Side-chain edits in a minibinder against a Hexamita inflata HNH protein

The target is an HNH nuclease domain-containing protein from Hexamita inflata, or possibly one domain of it: MNKELSQSDYEEESNYSESSQEELIEEYRDIDDFENYEVSNLGQIRNKQTGRILKQRDRNNGYLSINLRQNKIKKTYLIHRLVAQAFLENPNNYNEIDHINHDKYNNNVYNLRWISKSENSRNRTSYNNKSVKYFDKLPFEEDCIEFQFFNKYFFSNYYINIQTLEMYYDTGYQFRQLNQGQMSGQMYYCLRDINNKRCNVSIKLLKREQYN

The starting design is a helical minibinder of 65 residues: QESPEMEEEKKNFLRYLIFEIYGFPEEYEEDLKGFSREQLVEFLRELKYIKDPKERYEAFERIAQ

Computed backbone of the complex, before any changes:
Amino acid sequence: MNKELSQSDYEEESNYSESSQEELIEEYRDIDDFENYEVSNLGQIRNKQTGRILKQRDRNNGYLSINLRQNKIKKTYLIHRLVAQAFLENPNNYNEIDHINHDKYNNNVYNLRWISKSENSRNRTSYNNKSVKYFDKLPFEEDCIEFQFFNKYFFSNYYINIQTLEMYYDTGYQFRQLNQGQMSGQMYYCLRDINNKRCNVSIKLLKREQYN
Amino acid sequence: QESPEMEEEKKNFLRYLIFEIYGFPEEYEEDLKGFSREQLVEFLRELKYIKDPKERYEAFERIAQ
């Protein structure tokens, strides 16, 4: 009885292409030093003998983790590291892992990539600046225009929604929504121009007479 | 949520986009001060796709009605 409902829900929830479903076929591989456990390409940890899926926890750092115990050894693992180590080639021997869609709870292998420490530091700085939203497509594209110029600064890959005045940056992978600050009743954005120079764009300061 | 001052600031920003990003003639500054926020948004939607100055002026007139 639940198959028809599950199949319908799966098809509606899988508005993604059919190739995405084929890429989500679950595969398990061994975890070093913990022979009784295995990790899947979908980010599940399973006891090999019982088939039981182990519960994962966020330890208040935004990353899912799990404690494994075997032979008096106890270790805490970050799920994304277990998945990346088991399923992703690392030819450049990078030590950091990035969540491509920035959903740290999504440890599907296709959402993970090895990155350099410097690139990870840039991503962490953006993440630490507050809750940051990312989109695969520019939200409400019909109402978005490219924001190319302000006060002698030129910009690339910035967009603004003319209805909401929300701004987005095209990272090449996703569109990052910019955080809006408010100080003394002014709404502003911090942008970087094509020379990587910092520019504060305030709605109140966008008067033509200050254009000089 | 929005004060009258904040509403006017947002309209100033939309007019900035019209003049500085799209290059609409500055002689219409006083006319655009009379536009509602909805009219400014509608005009920006037209300017996104129209580049011919005469067609832009015609869109301006349609929206000013």
């Amino acid at each position: 009885m639940n198959k028809e409902l599950s199949q319908s829900d799966y098809e509606e929830e899988s508005n993604y292409s059919e190739s995405s479903q084929e890429e989500l076929i679950e595969e398990y591989r061994d975890i070093d030093d913990f022979e009784n456990y295995e990790v899947s390409n979908l980010g599940q940890i399973r006891n090999k003998q019982t088939g039981r899926i182990l519960k994962q926890r966020d330890r208040n750092n935004g990353y899912l983790s799990i404690n494994l115990r075997q032979n008096k050894i106890k270790k805490t693992y970050l799920i994304h590291r277990l998945v990346a180590q088991a399923f992703l080639e690392n030819p450049n021997n990078y030590n950091e892992i990035d969540h491509i869609n920035h959903d740290k709870y999504n440890n599907n292998v296709y959402n993970l990539r090895w990155i350099s420490k410097s690139e990870n530091s840039r991503n962490r700085t953006s993440y630490n600046n507050k809750s940051v939203k990312y989109f695969d497509k520019l939200p409400f594209e019909e109402d978005c225009i490219e924001f190319q110029f302000f006060n002698k600064y030129f910009f690339s890959n910035y967009y603004i929604n003319i209805q909401t005045l929300e701004m987005y940056y095209d990272t090449g992978y996703q569109f990052r929504q910019l955080n809006q600050g408010q100080m003394s009743g002014q709404m502003y954005y911090c942008l970087r121009d094509i020379n990587n120079k910092r520019c504060n764009v305030s709605i109140k300061l966008l008067k033509r007479e200050q254009y000089n | 949520q929005e004060s009258p001052e904040m509403e006017e600031e947002k309209k100033n920003f939309l007019r900035y986009l019209i003049f500085e990003i799209y290059g609409f003639p500055e002689e219409y500054e006083e006319d655009l001060k009379g536009f509602s926020r909805e009219q400014l948004v509608e005009f920006l939607r037209e300017l996104k796709y129209i580049k011919d100055p005469k067609e832009r002026y015609e869109a301006f007139e349609r929206i000013a009605q």

The site is a hydrophobic patch formed by target I145, F147, F150, I160, I162, L165, I203 and L206. Acidic E141, E142 and D143 border one part of it, and basic K204, K207 and R208 another. Binder helix 1 lays F13, L14, Y16 and L17 across the patch, while helix 3 brings V41 and L44 to I162, and R45 and K48 to the acidic loop. Residues numbered above 65 always belong to the target, and all others named here belong to the binder.

All structures and outcomes described here are computed predictions, and none comes from an experiment. Each mutant is made from, and compared with, the best design so far, called the parent sequence.

The first mutant carries L14F in helix 1, and predicted affinity falls. L14 rests against target I162, whereas the phenylalanine version cannot be placed on the target with confidence. Both side chains are hydrophobic, so the likely difficulty is shape: a broad, rigid ring may not fit where leucine does. L14 stays.

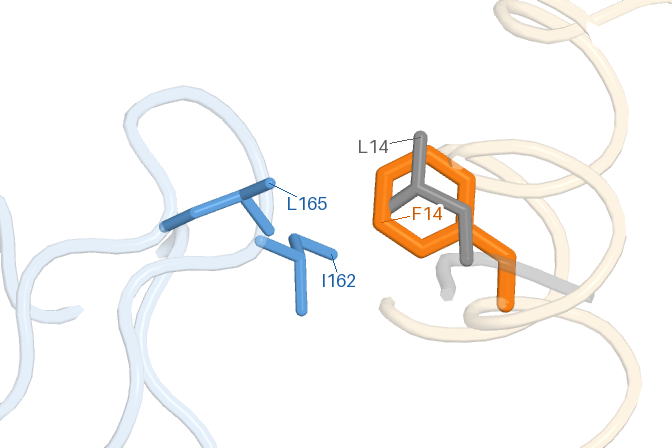
Binder L14F beside target I162 and L165, with the old side chain in gray, the new one in orange and target residues in blue. The close-ups each come from a single predicted structure, whose polar contacts are dashed; the discussion ignores those that don't recur across predictions.

With E26K and Y49K together, predicted affinity rises sharply. E26, in a binder loop, forms a salt bridge with target R208, but K26 has no lasting partner. Position 49, in helix 3, makes no steady contact as either residue. The contacts do not explain the gain, and neither edit can claim it alone, but a design can evidently lose a modelled salt bridge and still improve. Both lysines enter the parent sequence.

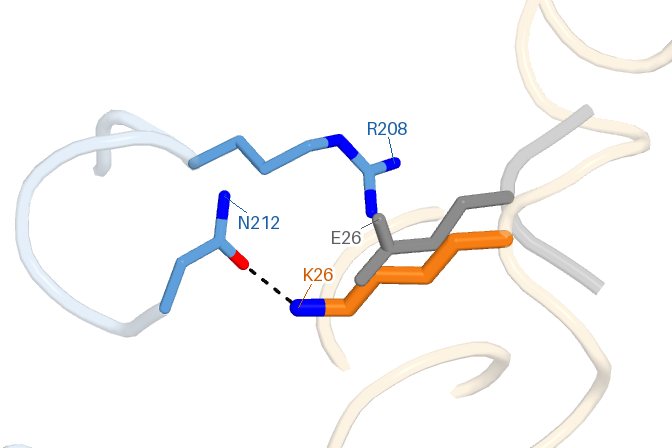
Binder E26K with target R208 and N212.

The next mutant combines E9D and E20N in helix 1, and predicted affinity is essentially unchanged. Aspartate keeps the negative charge at position 9, remains against target K204 and also meets I203. E20 only grazes target F149 and Y211, and N20 gives up even that. These appear to be small adjustments at the margin of the interface, and the mutant is not adopted.

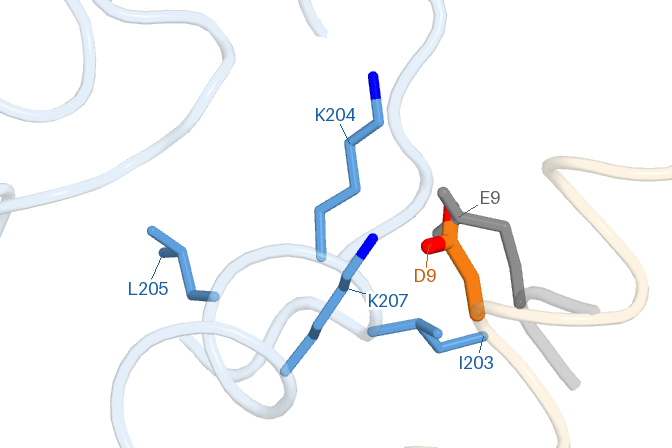
Binder E9D with target I203, K204, L205 and K207.

V41F, in helix 3, makes predicted affinity fall steeply. The compact valine sits against target I162 and Q163, and with phenylalanine no reliable binding arrangement emerges. As with L14F, an aromatic ring replaces an aliphatic side chain next to I162, which suggests that there is little spare room around this target residue. The parent sequence keeps V41.

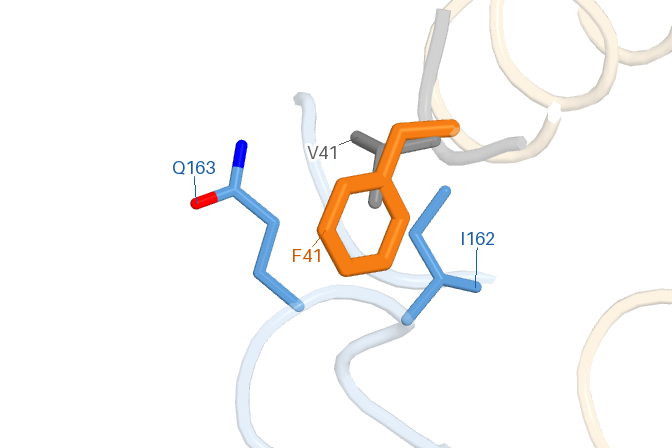
Binder V41F beside target I162 and Q163.

When Y16A is paired with the reversion K26E, predicted affinity falls. Binder Y16 hydrogen bonds to the backbone of target F149 and lies against F150, L206 and Y211, while alanine retains only F150. Nearby, binder L17 and E20 pick up F150, and I21 moves from F149 to I145. The restored E26 does not recover its salt bridge. Loss of the tyrosine is a plausible cause, although this mutant cannot separate the edits. Neither is kept.

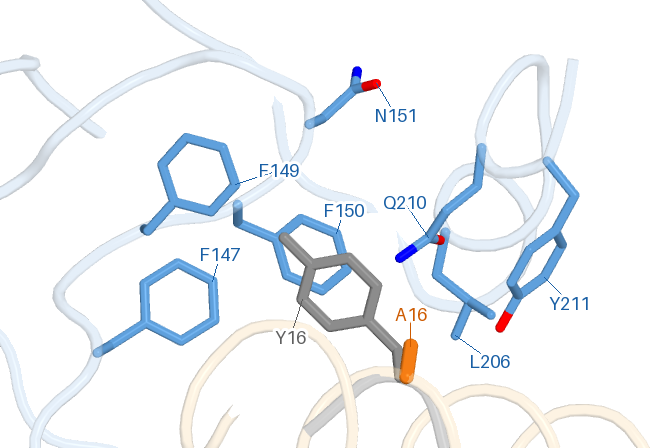
Binder Y16A among target F147, F149, F150, L206 and Y211.

E9D returns, now with F60L, and predicted affinity rises. Position 9 touches target K204 both before and after, and position 60, in helix 4, has no steady contact either way, so the contacts leave the gain unexplained. Since E9D with E20N makes no difference, F60L may be helping through the binder's own packing, but E20N could equally be masking a benefit of aspartate. D9 and L60 are both carried forward.

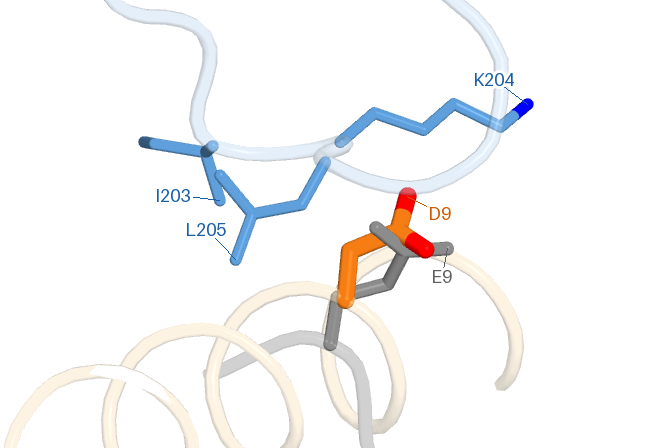
Binder E9D with target I203, K204 and L205.

A mutant bearing F13M and L17Y shows a large fall in predicted affinity. In the parent sequence, F13 nestles among target F147, I160, L165, V201 and I203, and L17, one helical turn along, covers I145 and F147. The mutant has no dependable modelled position on the target. Methionine trades a flat ring for a flexible chain, and tyrosine brings bulk and a hydroxyl to a nonpolar surface. Either could disturb the centre of the interface, and both are dropped.

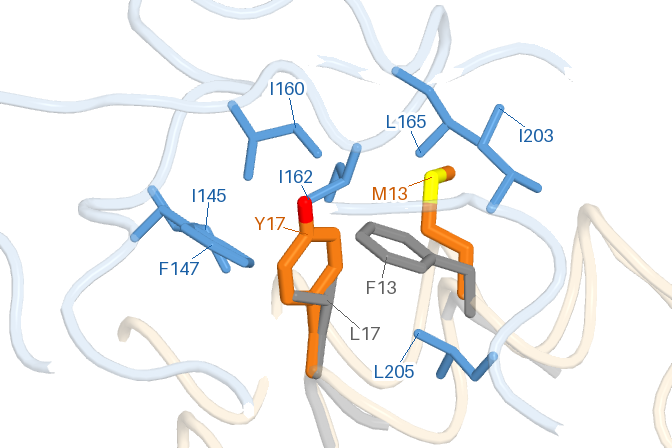
Binder F13M and L17Y, laid onto the parent sequence's pose, with target I145, F147, I160, L165 and I203.

Y22L, at the end of helix 1, is made alone, and predicted affinity rises. Leucine touches target I145 just as tyrosine does, and the differences appear among its neighbours: binder L17 now reaches I160, and I21 gains I145 and F147. The smaller side chain probably lets the helix settle more closely onto the hydrophobic patch. An edit can thus improve an interface without acquiring a new partner itself. L22 joins the parent sequence.

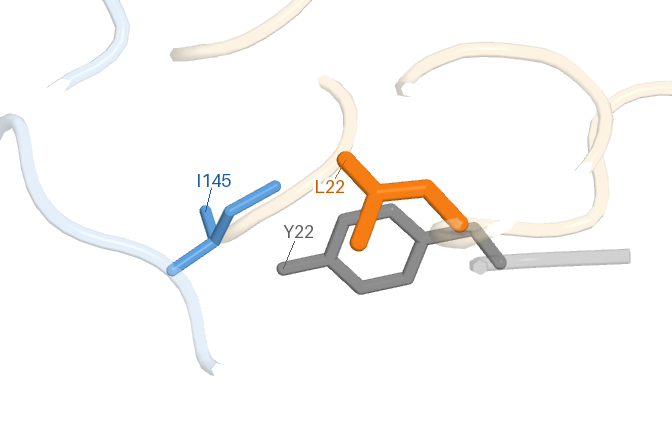
Binder Y22L beside target I145.

Combining M6H in helix 1 with R45W in helix 3 causes predicted affinity to fall sharply. M6 leans on target G185, and histidine instead hydrogen bonds to that residue's backbone. R45 forms a salt bridge with target D143, which tryptophan replaces with a hydrogen bond. A bulky neutral ring is presumably a poorer partner for an acidic loop than a flexible cation, though the histidine may share the blame. Despite its new hydrogen bonds, the mutant is set aside.

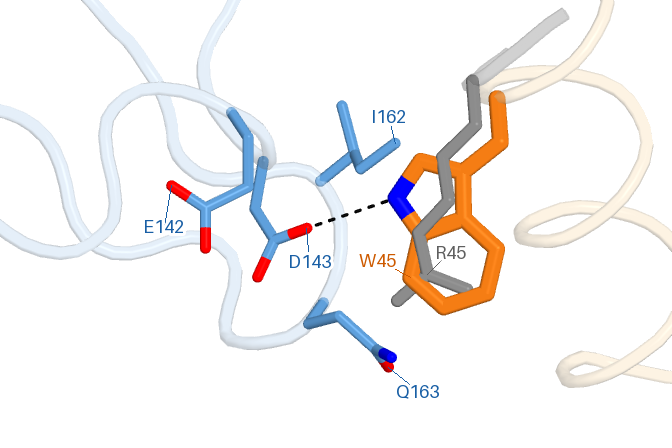
Binder R45W with target E142, D143, I162 and Q163.

With the single edit Y16G, predicted affinity falls. Glycine loses the tyrosine's contacts with target F147, F150 and L206, along with its hydrogen bond to the F149 backbone. The effect spreads along the helix, as binder F13 parts from F147 and V201, and D9 from I203. Y16 therefore seems to help seat its neighbours, although glycine's tendency to loosen helices may also contribute. The result agrees with that of the Y16A mutant, and Y16 remains.

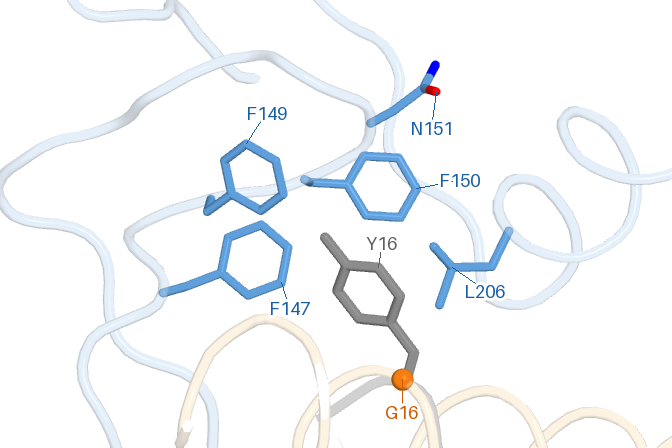
Binder Y16G with target F147, F149, F150, N151 and L206.

The next edit is K10Y in helix 1, and predicted affinity falls. Lysine lies against target L165, and tyrosine keeps that contact while adding I203. The contacts alone do not account for the decline. One possibility is that lysine suits the rim of the patch, offering its hydrocarbon stem to L165 while its charged tip stays in water. K10 is retained.

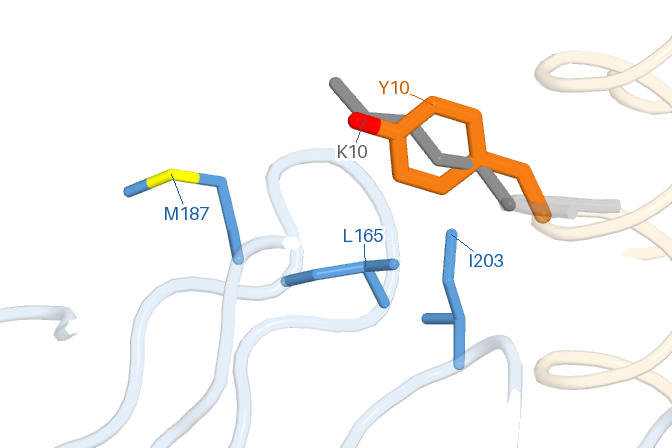
Binder K10Y near target L165, M187 and I203.

For F13Y together with I21L, the fall in predicted affinity is large. Y13 still meets target I160, L165, I203 and L206, but it leaves F147 and V201 and touches M187. L21 holds only I145, where isoleucine also reaches F147 and F149. Elsewhere on the binder, L22 loses I145, F24 finds F149, and E20 gains F147 and a hydrogen bond to the Q148 backbone. The pattern suggests a shifted helix, perhaps because the added hydroxyl is costly to bury or because leucine branches differently from isoleucine. Neither edit goes forward.

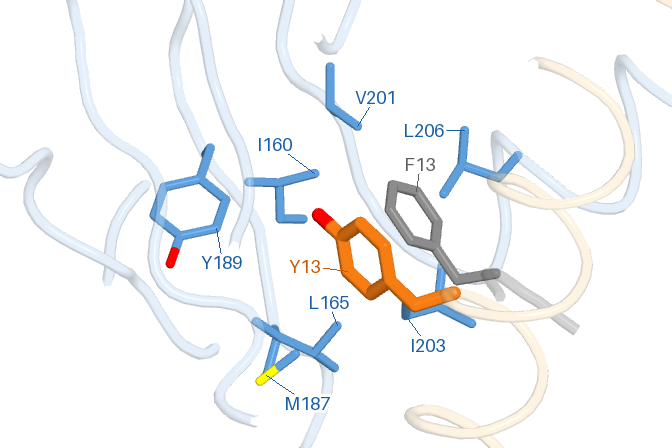
Binder F13Y among target I160, L165, M187, V201, I203 and L206.

I21R and K48Y come next, and predicted affinity falls steeply. Binder I21 covers target I145, F147 and F149, while K48 lies along I145 and hydrogen bonds to the backbone of E141, E142 and C144. The mutant's placement is too uncertain for new contacts to be read. Arginine would put a charge on a nonpolar surface, and tyrosine cannot gather backbone carbonyls as a lysine ammonium group can, so either edit may be responsible. The parent sequence stands.

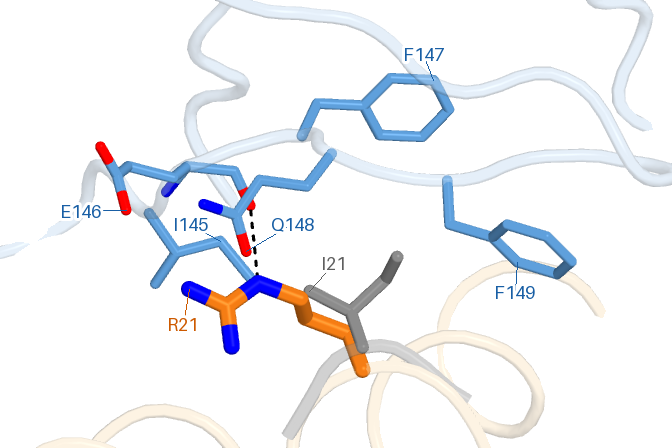
Binder I21R with target I145, E146, F147, Q148 and F149.

On its own, D9R makes predicted affinity fall. Aspartate sits against target I203, whereas arginine only brushes I203 and K204. With target K204 and K207 nearby, a positive side chain is probably less welcome than the glutamate or aspartate of earlier designs, and its greater length may matter too. D9 stays.

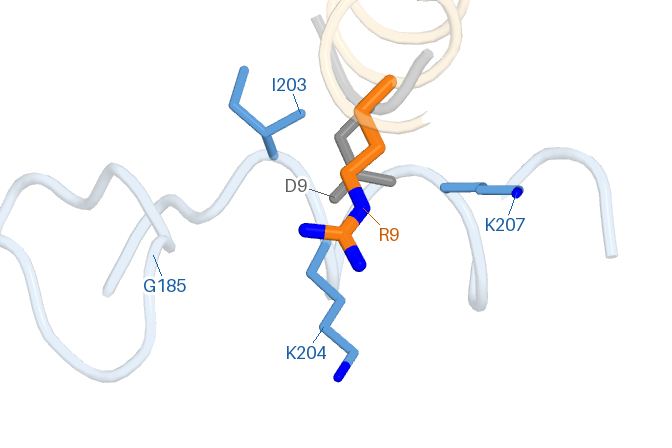
Binder D9R near target G185, I203, K204 and K207.

The helix 1 pair N12V and L17F produces a large fall in predicted affinity. Valine firms up the asparagine's glancing contacts with target L206 and K207, and F17 adds L165 to the leucine's I145, F147 and I160. However, binder F13 loses F147 and I160, and I21 loses F147. The larger ring may be crowding out its neighbours, although valine's modest helix propensity could also count. Gains at an edited position must be weighed against losses around it, and both edits are discarded.

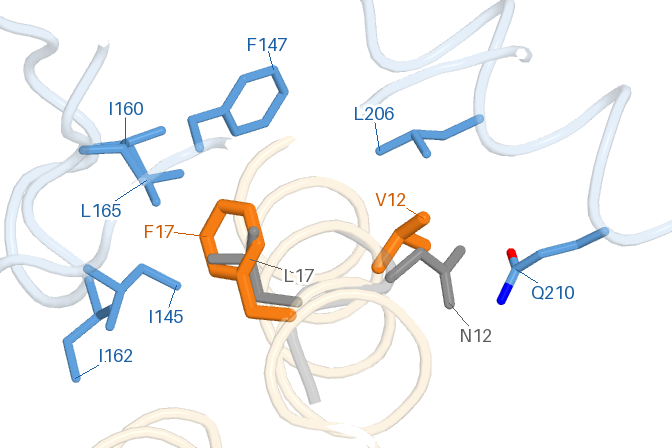
Binder L17F and N12V with target I145, F147, I160, L165 and L206.

When D9Y accompanies Y16L, predicted affinity falls. Y9 touches target Q186 instead of I203 and carries no negative charge. L16 preserves contact with F150 and L206 but loses F147 and the hydrogen bond to the F149 backbone, and binder L22 comes away from I145. This fits the idea that position 16 needs more than hydrophobicity, though the two effects are not separated. The parent sequence is unchanged.

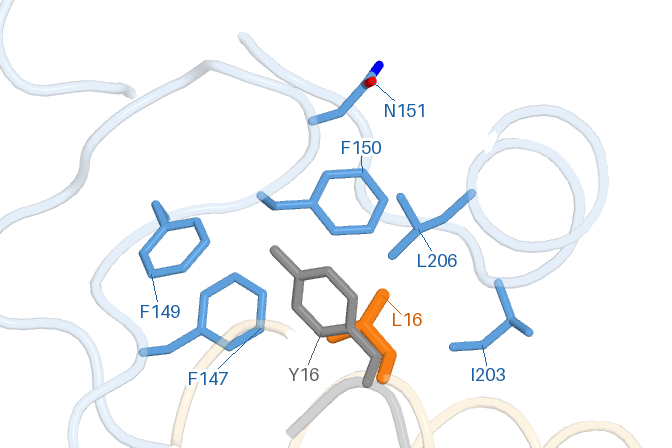
Binder Y16L with target F147, F149, F150 and L206.

With F13G and K48E, predicted affinity falls sharply. Glycine removes the ring that fills the hollow among target F147, I160, L165, V201, I203 and L206. Glutamate cannot donate the lysine's hydrogen bonds to the backbone of E141, E142 and C144, and it brings negative charge to an acidic loop. No convincing complex is modelled, which could follow from either edit, and neither is adopted.

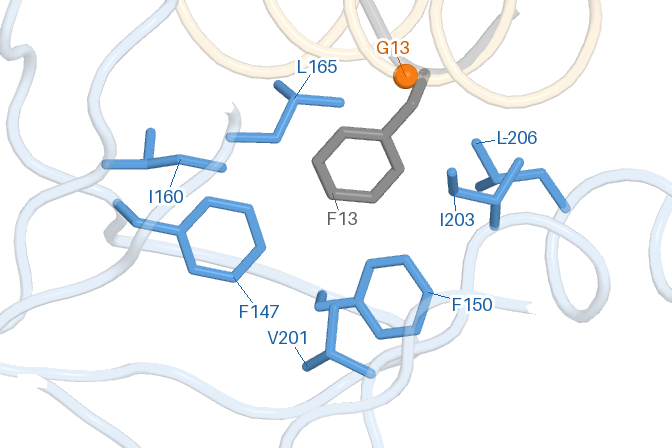
Binder F13G, laid onto the parent sequence's pose, with target F147, I160, L165, V201, I203 and L206.

The best design overall carries E9D, Y22L, E26K, Y49K and F60L. Its interface is modelled with confidence, and its predicted affinity is far above that of the starting design.

Its sequence is: QESPEMEEDKKNFLRYLIFEILGFPKEYEEDLKGFSREQLVEFLRELKKIKDPKERYEALERIAQ

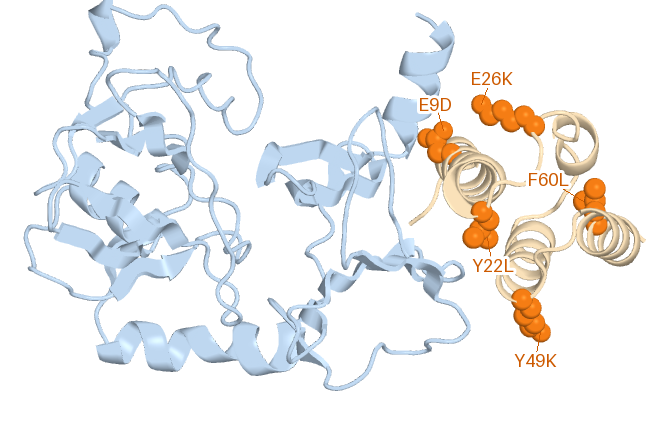
The final complex, with the target in pale blue, the binder in pale orange and the side chains that differ from the start as orange spheres.

Against this target, the predictions favor a helix whose hydrophobic side chains closely match the patch in size. Binder F13 occupies the centre, aliphatic L17 and I21 cover target I145 and F147, and Y16 combines ring packing with a hydrogen bond to the F149 backbone. Leucine is preferred to tyrosine at position 22, and L14 and V41 are preferred to phenylalanine beside target I162. At the edges, the favored design has an acidic residue at position 9 near the target's lysines, lysine at position 10, and positive R45 and K48 facing the acidic loop. It also carries K26, K49 and L60, which have no steady contacts to explain their value.

The predictions disfavor replacing snug aliphatic residues with aromatic rings, trimming F13 or Y16, adding polar groups to the hydrophobic centre, and removing positive charge from beside the acidic loop. For positions 13, 17, 21, 45 and 48, this guidance rests on paired edits and is less certain. Throughout, an extra contact appears to be worth less than keeping the whole of helix 1 well seated.